# Residue replacements in a minibinder against a Bacteroidia ribonuclease P protein

The target is the ribonuclease P protein component from Bacteroidia.

Target sequence: MIQIRHTFPPEERLKGVREISGLFTAGQSFLVYPVKVVWMLTDSHQTVPVRAAFSVSKKNFKKAVHRNLLKRRMKEAYRLQKHQLVMAAGEKKMICMFVYIAKEELPYPVIEKSLITATSRLGRNLKQATLK

Starting binder sequence: QDLDLNDDEFFEFLKYLKVFLRKLLKEQPSEELEIDEDAVENMIEDYEEENGEEPFNEDDIQLEFDYSKPFETNEEWMNAFLDAFAKARRAQQ

Here is the predicted structure of the unmutated complex.
Amino acid sequence: MIQIRHTFPPEERLKGVREISGLFTAGQSFLVYPVKVVWMLTDSHQTVPVRAAFSVSKKNFKKAVHRNLLKRRMKEAYRLQKHQLVMAAGEKKMICMFVYIAKEELPYPVIEKSLITATSRLGRNLKQATLK
Amino acid sequence: QDLDLNDDEFFEFLKYLKVFLRKLLKEQPSEELEIDEDAVENMIEDYEEENGEEPFNEDDIQLEFDYSKPFETNEEWMNAFLDAFAKARRAQQ
């Protein structure tokens, strides 16, 4: 039996100067505690509908091992929910960033619930958005 | 420049951006700009973990820039950074 692996493959990772520039200068945001989402449409030639990055505040979590744990939790929750964004995208492309903003390490089910709500909201935003 | 960077060049771009933002925010600690410098740090950490690399030393990044000029928008500091980054890349040739 082949074990299905839950991965966040390289083509789904946020990168690119125009993309980073765009997010910092024109990204839209919303909060589903404990996760803040920053997002925008892109006209990049990315092969997937959505590229994402994950961030944990260094001010709140000084040790990299704790930041990596929280990032892994967000990535796992995202991976399980990203099908909603693929379905919503149609021909549109999006980039986004998920930012953990709580000051404490919250349990996986709390982070998962946040990501479920966040990806649902991103899907609705994606359907309504137009490139300018 | 087109700024179409391969993965290693994009990793270098992120390192320069992190150093720029740390110095910018030291000179202009700015609620007005809403800069998430931690996002850049986290992208760097992801690259380092995925490639088995040690954390980079910020002292290895040399970026010539006058941080005394305040910025009013994120577009302004980003454009200024992009110009400084392009100059730094040319100096490495």

All structures and effects on binding described here are computational predictions, and none has been measured.

## Design 1: E41→Y

Replacing E41, in the binder's second helix, with tyrosine sharply decreases predicted affinity. The glutamate lies against target K58 and forms a salt bridge with it, which an uncharged ring cannot do. The variant has no reliably modelled binding mode, so the cause remains uncertain. The starting design remains the baseline.

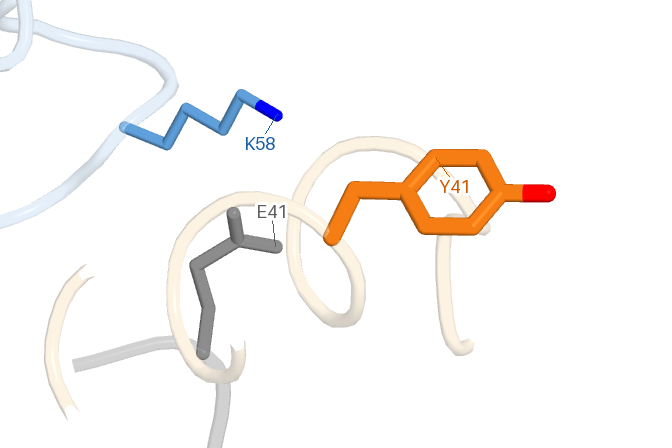
E41→Y beside target K58, with the variant overlaid on the earlier pose (old side chain gray, new side chain orange, target residues blue). Here and below, any dashes link polar atoms that lie close in one sampled model; a bond that most other predictions lack is treated as absent in the text.

## Design 2: L17→A

L17→A, in the first helix, is predicted to be strongly deleterious and is discarded. The leucine only grazes target I20, and alanine makes no persistent target contact. Binder W77 also loses its contact with target F24, although A39 gains one and E49 pairs with target R72. A large effect from so marginal a contact suggests that leucine supports the binder's own helix packing.

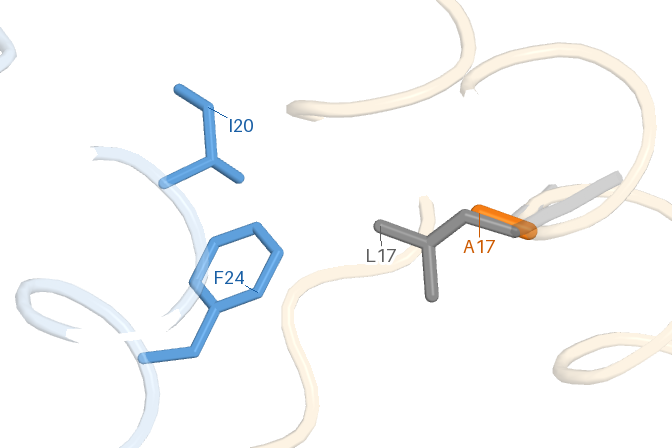
L17→A, shown with target I20 and F24.

## Design 3: I35→E

Predicted affinity increases markedly with I35→E in the second helix. Isoleucine makes only a glancing contact with target F24, whereas glutamate rests against K36 on a target strand and forms a salt bridge with it. Binder D36 and A39 now meet target F24 as W77 loses it, and the A39 backbone hydrogen-bonds to target S55. The new charge pair plausibly anchors this end of the helix. This design becomes the baseline.

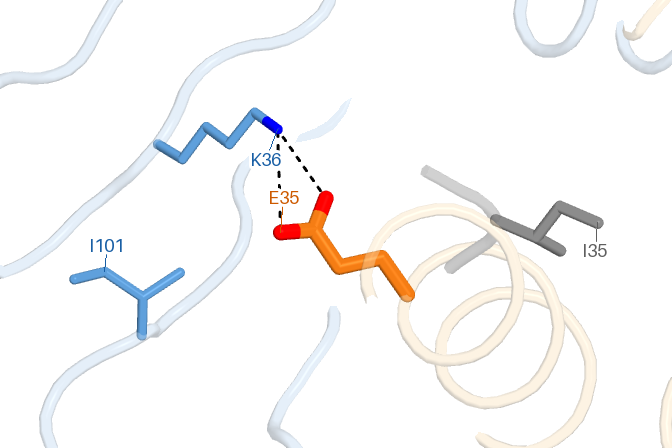
I35→E near target K36 and I101, with the previous binder overlaid on the new pose.

## Design 4: M78→Q

In the third helix, M78→Q is expected to hurt binding considerably. Methionine covers S21, F24 and T25 on a target helix. Glutamine hydrogen-bonds to S21 and T25 but gives up the packing against F24 and T25, and binder F13, E35 and D38 also lose packing contacts. The polar bonds apparently do not compensate for the lost nonpolar coverage, and M78 is retained.

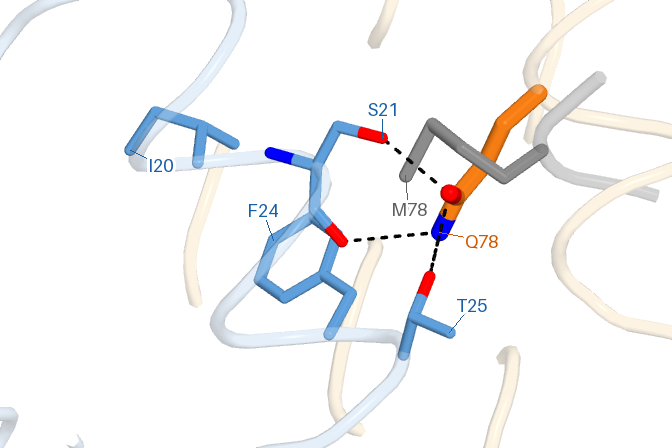
M78→Q, shown with target I20, S21, F24 and T25.

## Design 5: E32→D

Predicted binding is essentially unchanged by E32→D in the second helix. The shorter acid loses a marginal contact with target F24, while binder E34 gains a salt bridge with target K59. Position 32 appears peripheral, and the baseline stands.

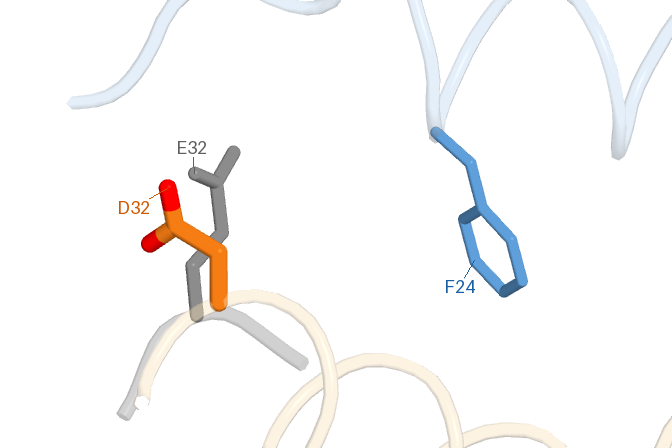
E32→D, shown with target F24.

## Design 6: E49→L

E49→L, late in the second helix, is predicted to be neutral. A salt bridge with target R72 gives way to a faint contact with target N68. That charge pair seems to contribute little, perhaps because it is exposed to solvent. The replacement is not adopted.

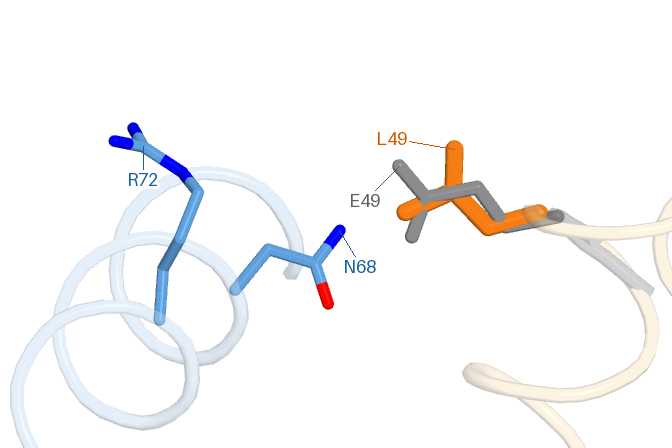
E49→L near target N68 and R72.

## Design 7: D38→R

Predicted affinity is much lower with D38→R in the second helix. Aspartate hydrogen-bonds to S57 and the K58 backbone in a target loop, whereas arginine merely lies against S57. The backbone of binder N42 also loses its hydrogen bond to target K71, and contacts gained by E34 and W77 do not offset the losses. A long cation probably fits poorly beside this lysine-rich loop, so D38 stays.

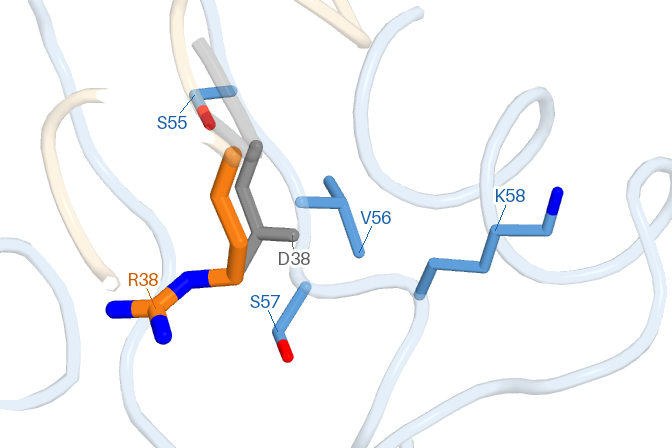
D38→R alongside target S55, V56, S57 and K58.

## Design 8: E35→Y

With E35→Y, predicted binding is greatly reduced. Tyrosine reaches the hydrophobic target residues V99 and I101 but loses both the packing and the salt bridge with target K36. Since isoleucine also fares worse than glutamate, this second-helix position appears to need negative charge more than hydrophobic bulk. The baseline keeps E35.

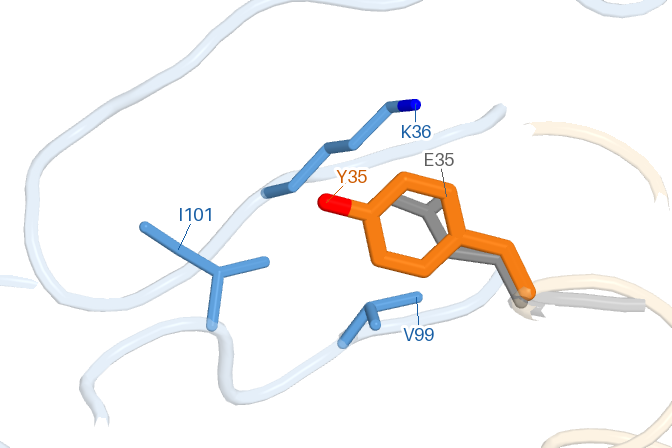
E35→Y, shown with target K36, V99 and I101.

## Design 9: E45→K

The charge reversal E45→K, in the second helix, leaves predicted affinity about the same. Salt bridges with target R67 and K71 are lost, the lysine only brushes K71, and binder E41 no longer lies against target K58. The contacts do not explain this tolerance, although binder D46 still offers K71 an acidic partner. The baseline is unchanged.

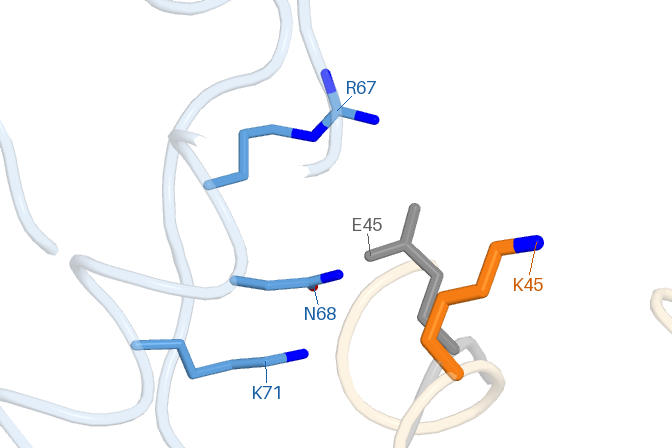
E45→K near target R67, N68 and K71.

## Design 10: D36→K

Predicted binding is improved by D36→K in the binder's second helix. Both side chains contact target F24. Elsewhere, binder D38 loses its hydrogen bond to the target K58 backbone, and A39 loses contact with F24. These changes do not account for the gain, though lysine's longer aliphatic chain may suit the aromatic ring better than a short carboxylate does. The new baseline carries I35→E/D36→K.

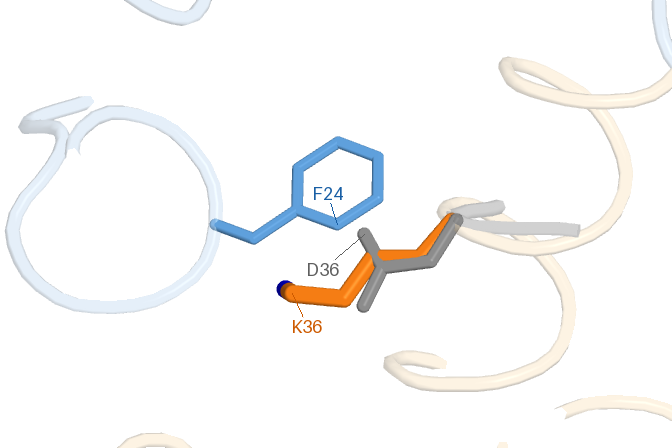
Binder D36→K beside target F24.

## Design 11: E41→Y

On this baseline, E41→Y is predicted to be neutral and is not carried forward. Tyrosine keeps the packing against target K58 without the salt bridge. The contrast with design 1 shows that the effect depends on the surrounding sequence. The replacements at positions 35 and 36 may secure the helix enough to make this charge pair dispensable.

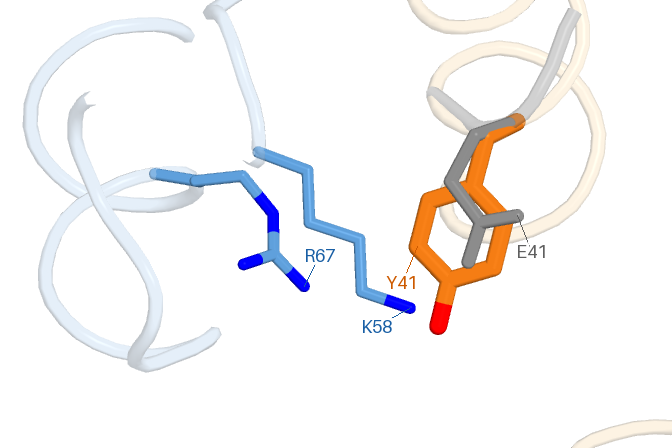
E41→Y, shown with target K58 and R67.

## Design 12: L17→R

Predicted affinity decreases steeply with L17→R in the first helix. Leucine has only slight contact with target I20 and F24, and the arginine variant cannot be placed on the target with confidence. Together with the alanine result, this suggests a structural role that neither a small nor a charged side chain can fill. L17 is kept.

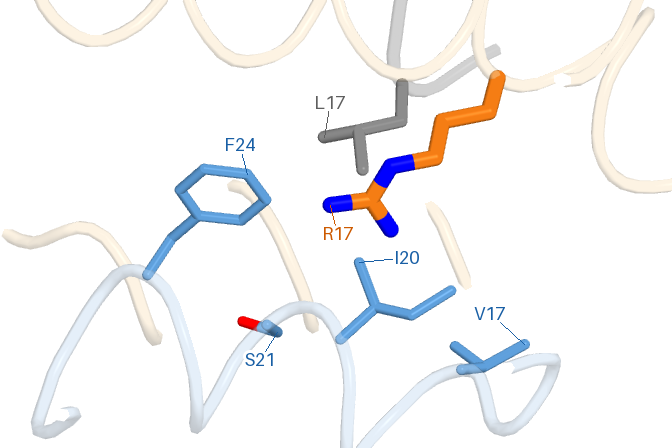
L17→R, shown with target V17, I20, S21 and F24.

## Design 13: P70→K

P70→K, in the loop before the third helix, has no appreciable effect on predicted binding. Neither residue consistently contacts the target, and the loop seems not to need proline's rigidity. The baseline stands.

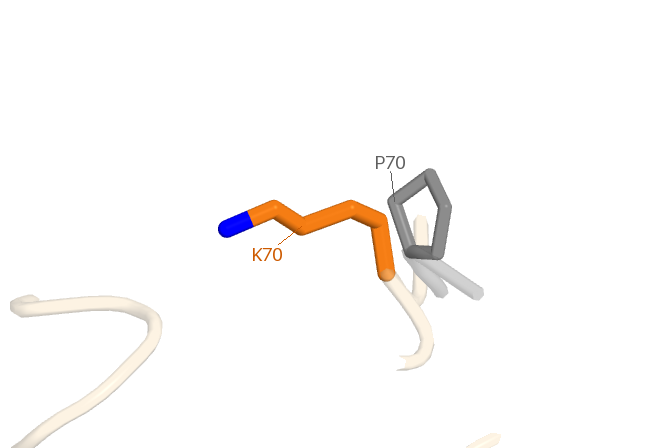
P70→K, with no target residue close enough to be drawn.

## Design 14: E27→H

Predicted affinity is essentially unaltered by E27→H in the first helix, and the replacement is set aside. Both side chains lie away from the interface, which likely explains why removing the charge matters little.

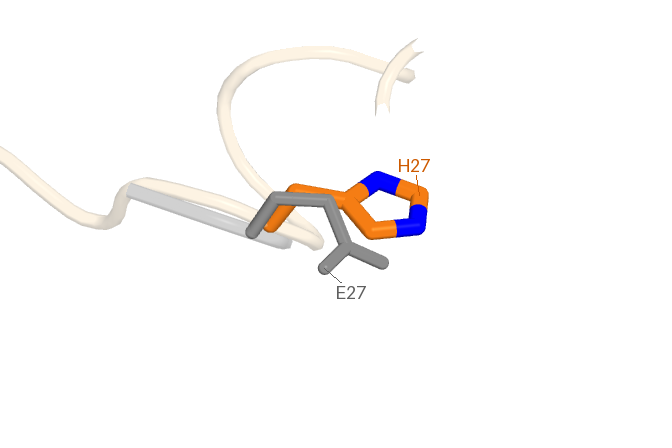
E27→H, with no target residue near enough to appear.

## Design 15: V40→I

V40→I, in the second helix, is expected neither to help nor to hurt. Both branched hydrophobic residues sit against target F24, and the extra methylene brings no new partner. The baseline retains valine.

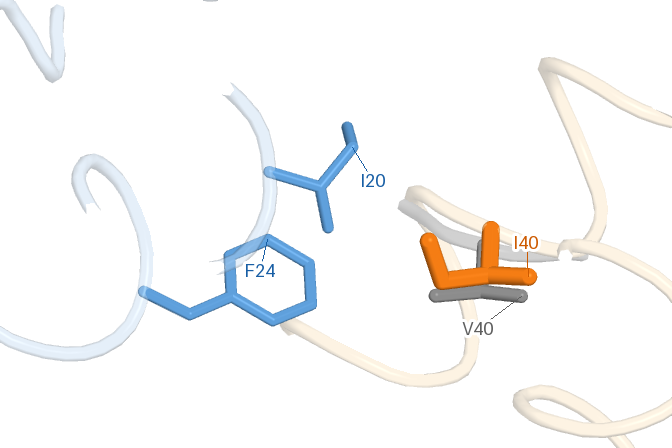
V40→I near target I20 and F24.

## Design 16: F13→W

Predicted binding is about the same with F13→W in the first helix. Either ring covers target V17 and I20. Binder F10 gains contact with V17 and E34 pairs with target K59, without net benefit. The site evidently has room for a larger aromatic residue, but F13 is retained.

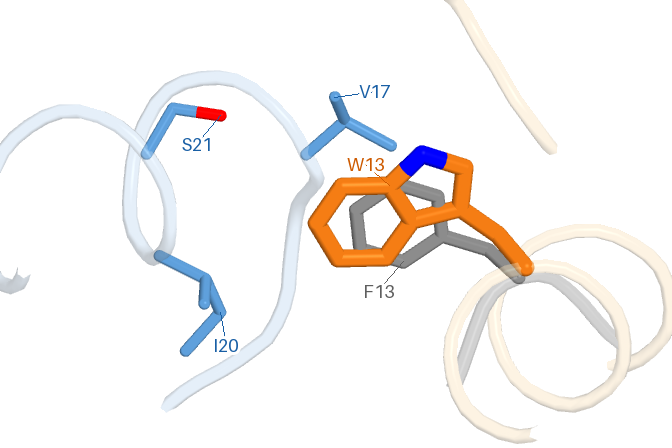
F13→W, shown with target V17, I20 and S21.

## Design 17: L3→F

In the N-terminal loop, L3→F is predicted to be neutral and is not adopted. Phenylalanine rests on target V17 as leucine does, suggesting that either hydrophobic residue suffices. The salt bridge between binder E34 and target K59 appears again, still without a predicted gain.

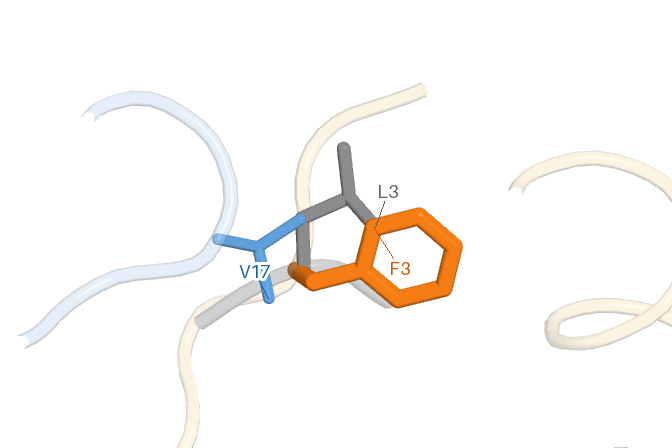
L3→F beside target V17.

## Final design: I35→E/D36→K

The best overall is design 10, which has a confidently modelled interface and much higher predicted affinity than the starting binder.

Final binder sequence: QDLDLNDDEFFEFLKYLKVFLRKLLKEQPSEELEEKEDAVENMIEDYEEENGEEPFNEDDIQLEFDYSKPFETNEEWMNAFLDAFAKARRAQQ

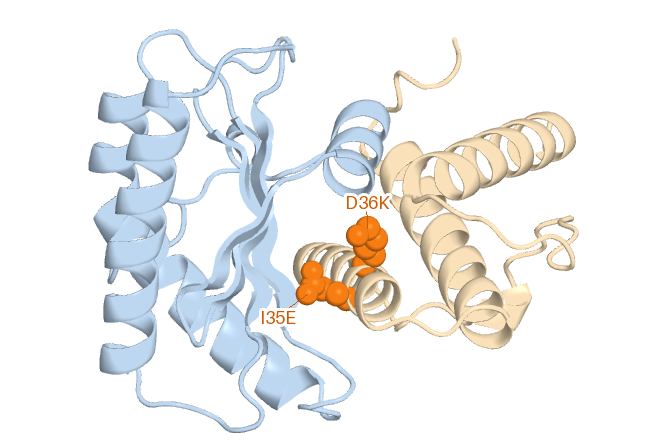
The final complex, with the target pale blue, the binder pale orange and the side chains that differ from the start as orange spheres.

## What the predictions favor against this target

The predictions favor nonpolar coverage of the target surface formed by V17, I20, S21, F24 and T25. Binder L3, L5, F10, F13, V40, M43 and M78 supply it. Larger hydrophobic residues at positions 3, 13 and 40 are tolerated without benefit, whereas methionine is strongly preferred to polar glutamine at 78. Leucine is favored at 17, probably to support the fold.

Along the second helix, the preferred residues are glutamate at 35, paired with target K36; lysine at 36, against target F24; and aspartate at 38, beside target S57. Binder N42 hydrogen-bonds to target S55, V56 and K71, while D7, D46 and E50 pair with basic target residues, although these positions are untested.

Charge pairs differ in value: those of E45 and E49 appear dispensable, as does that of E41 once positions 35 and 36 are replaced. The predictions argue against hydrophobic residues at 35, arginine at 38, glutamine at 78, and small or charged residues at 17.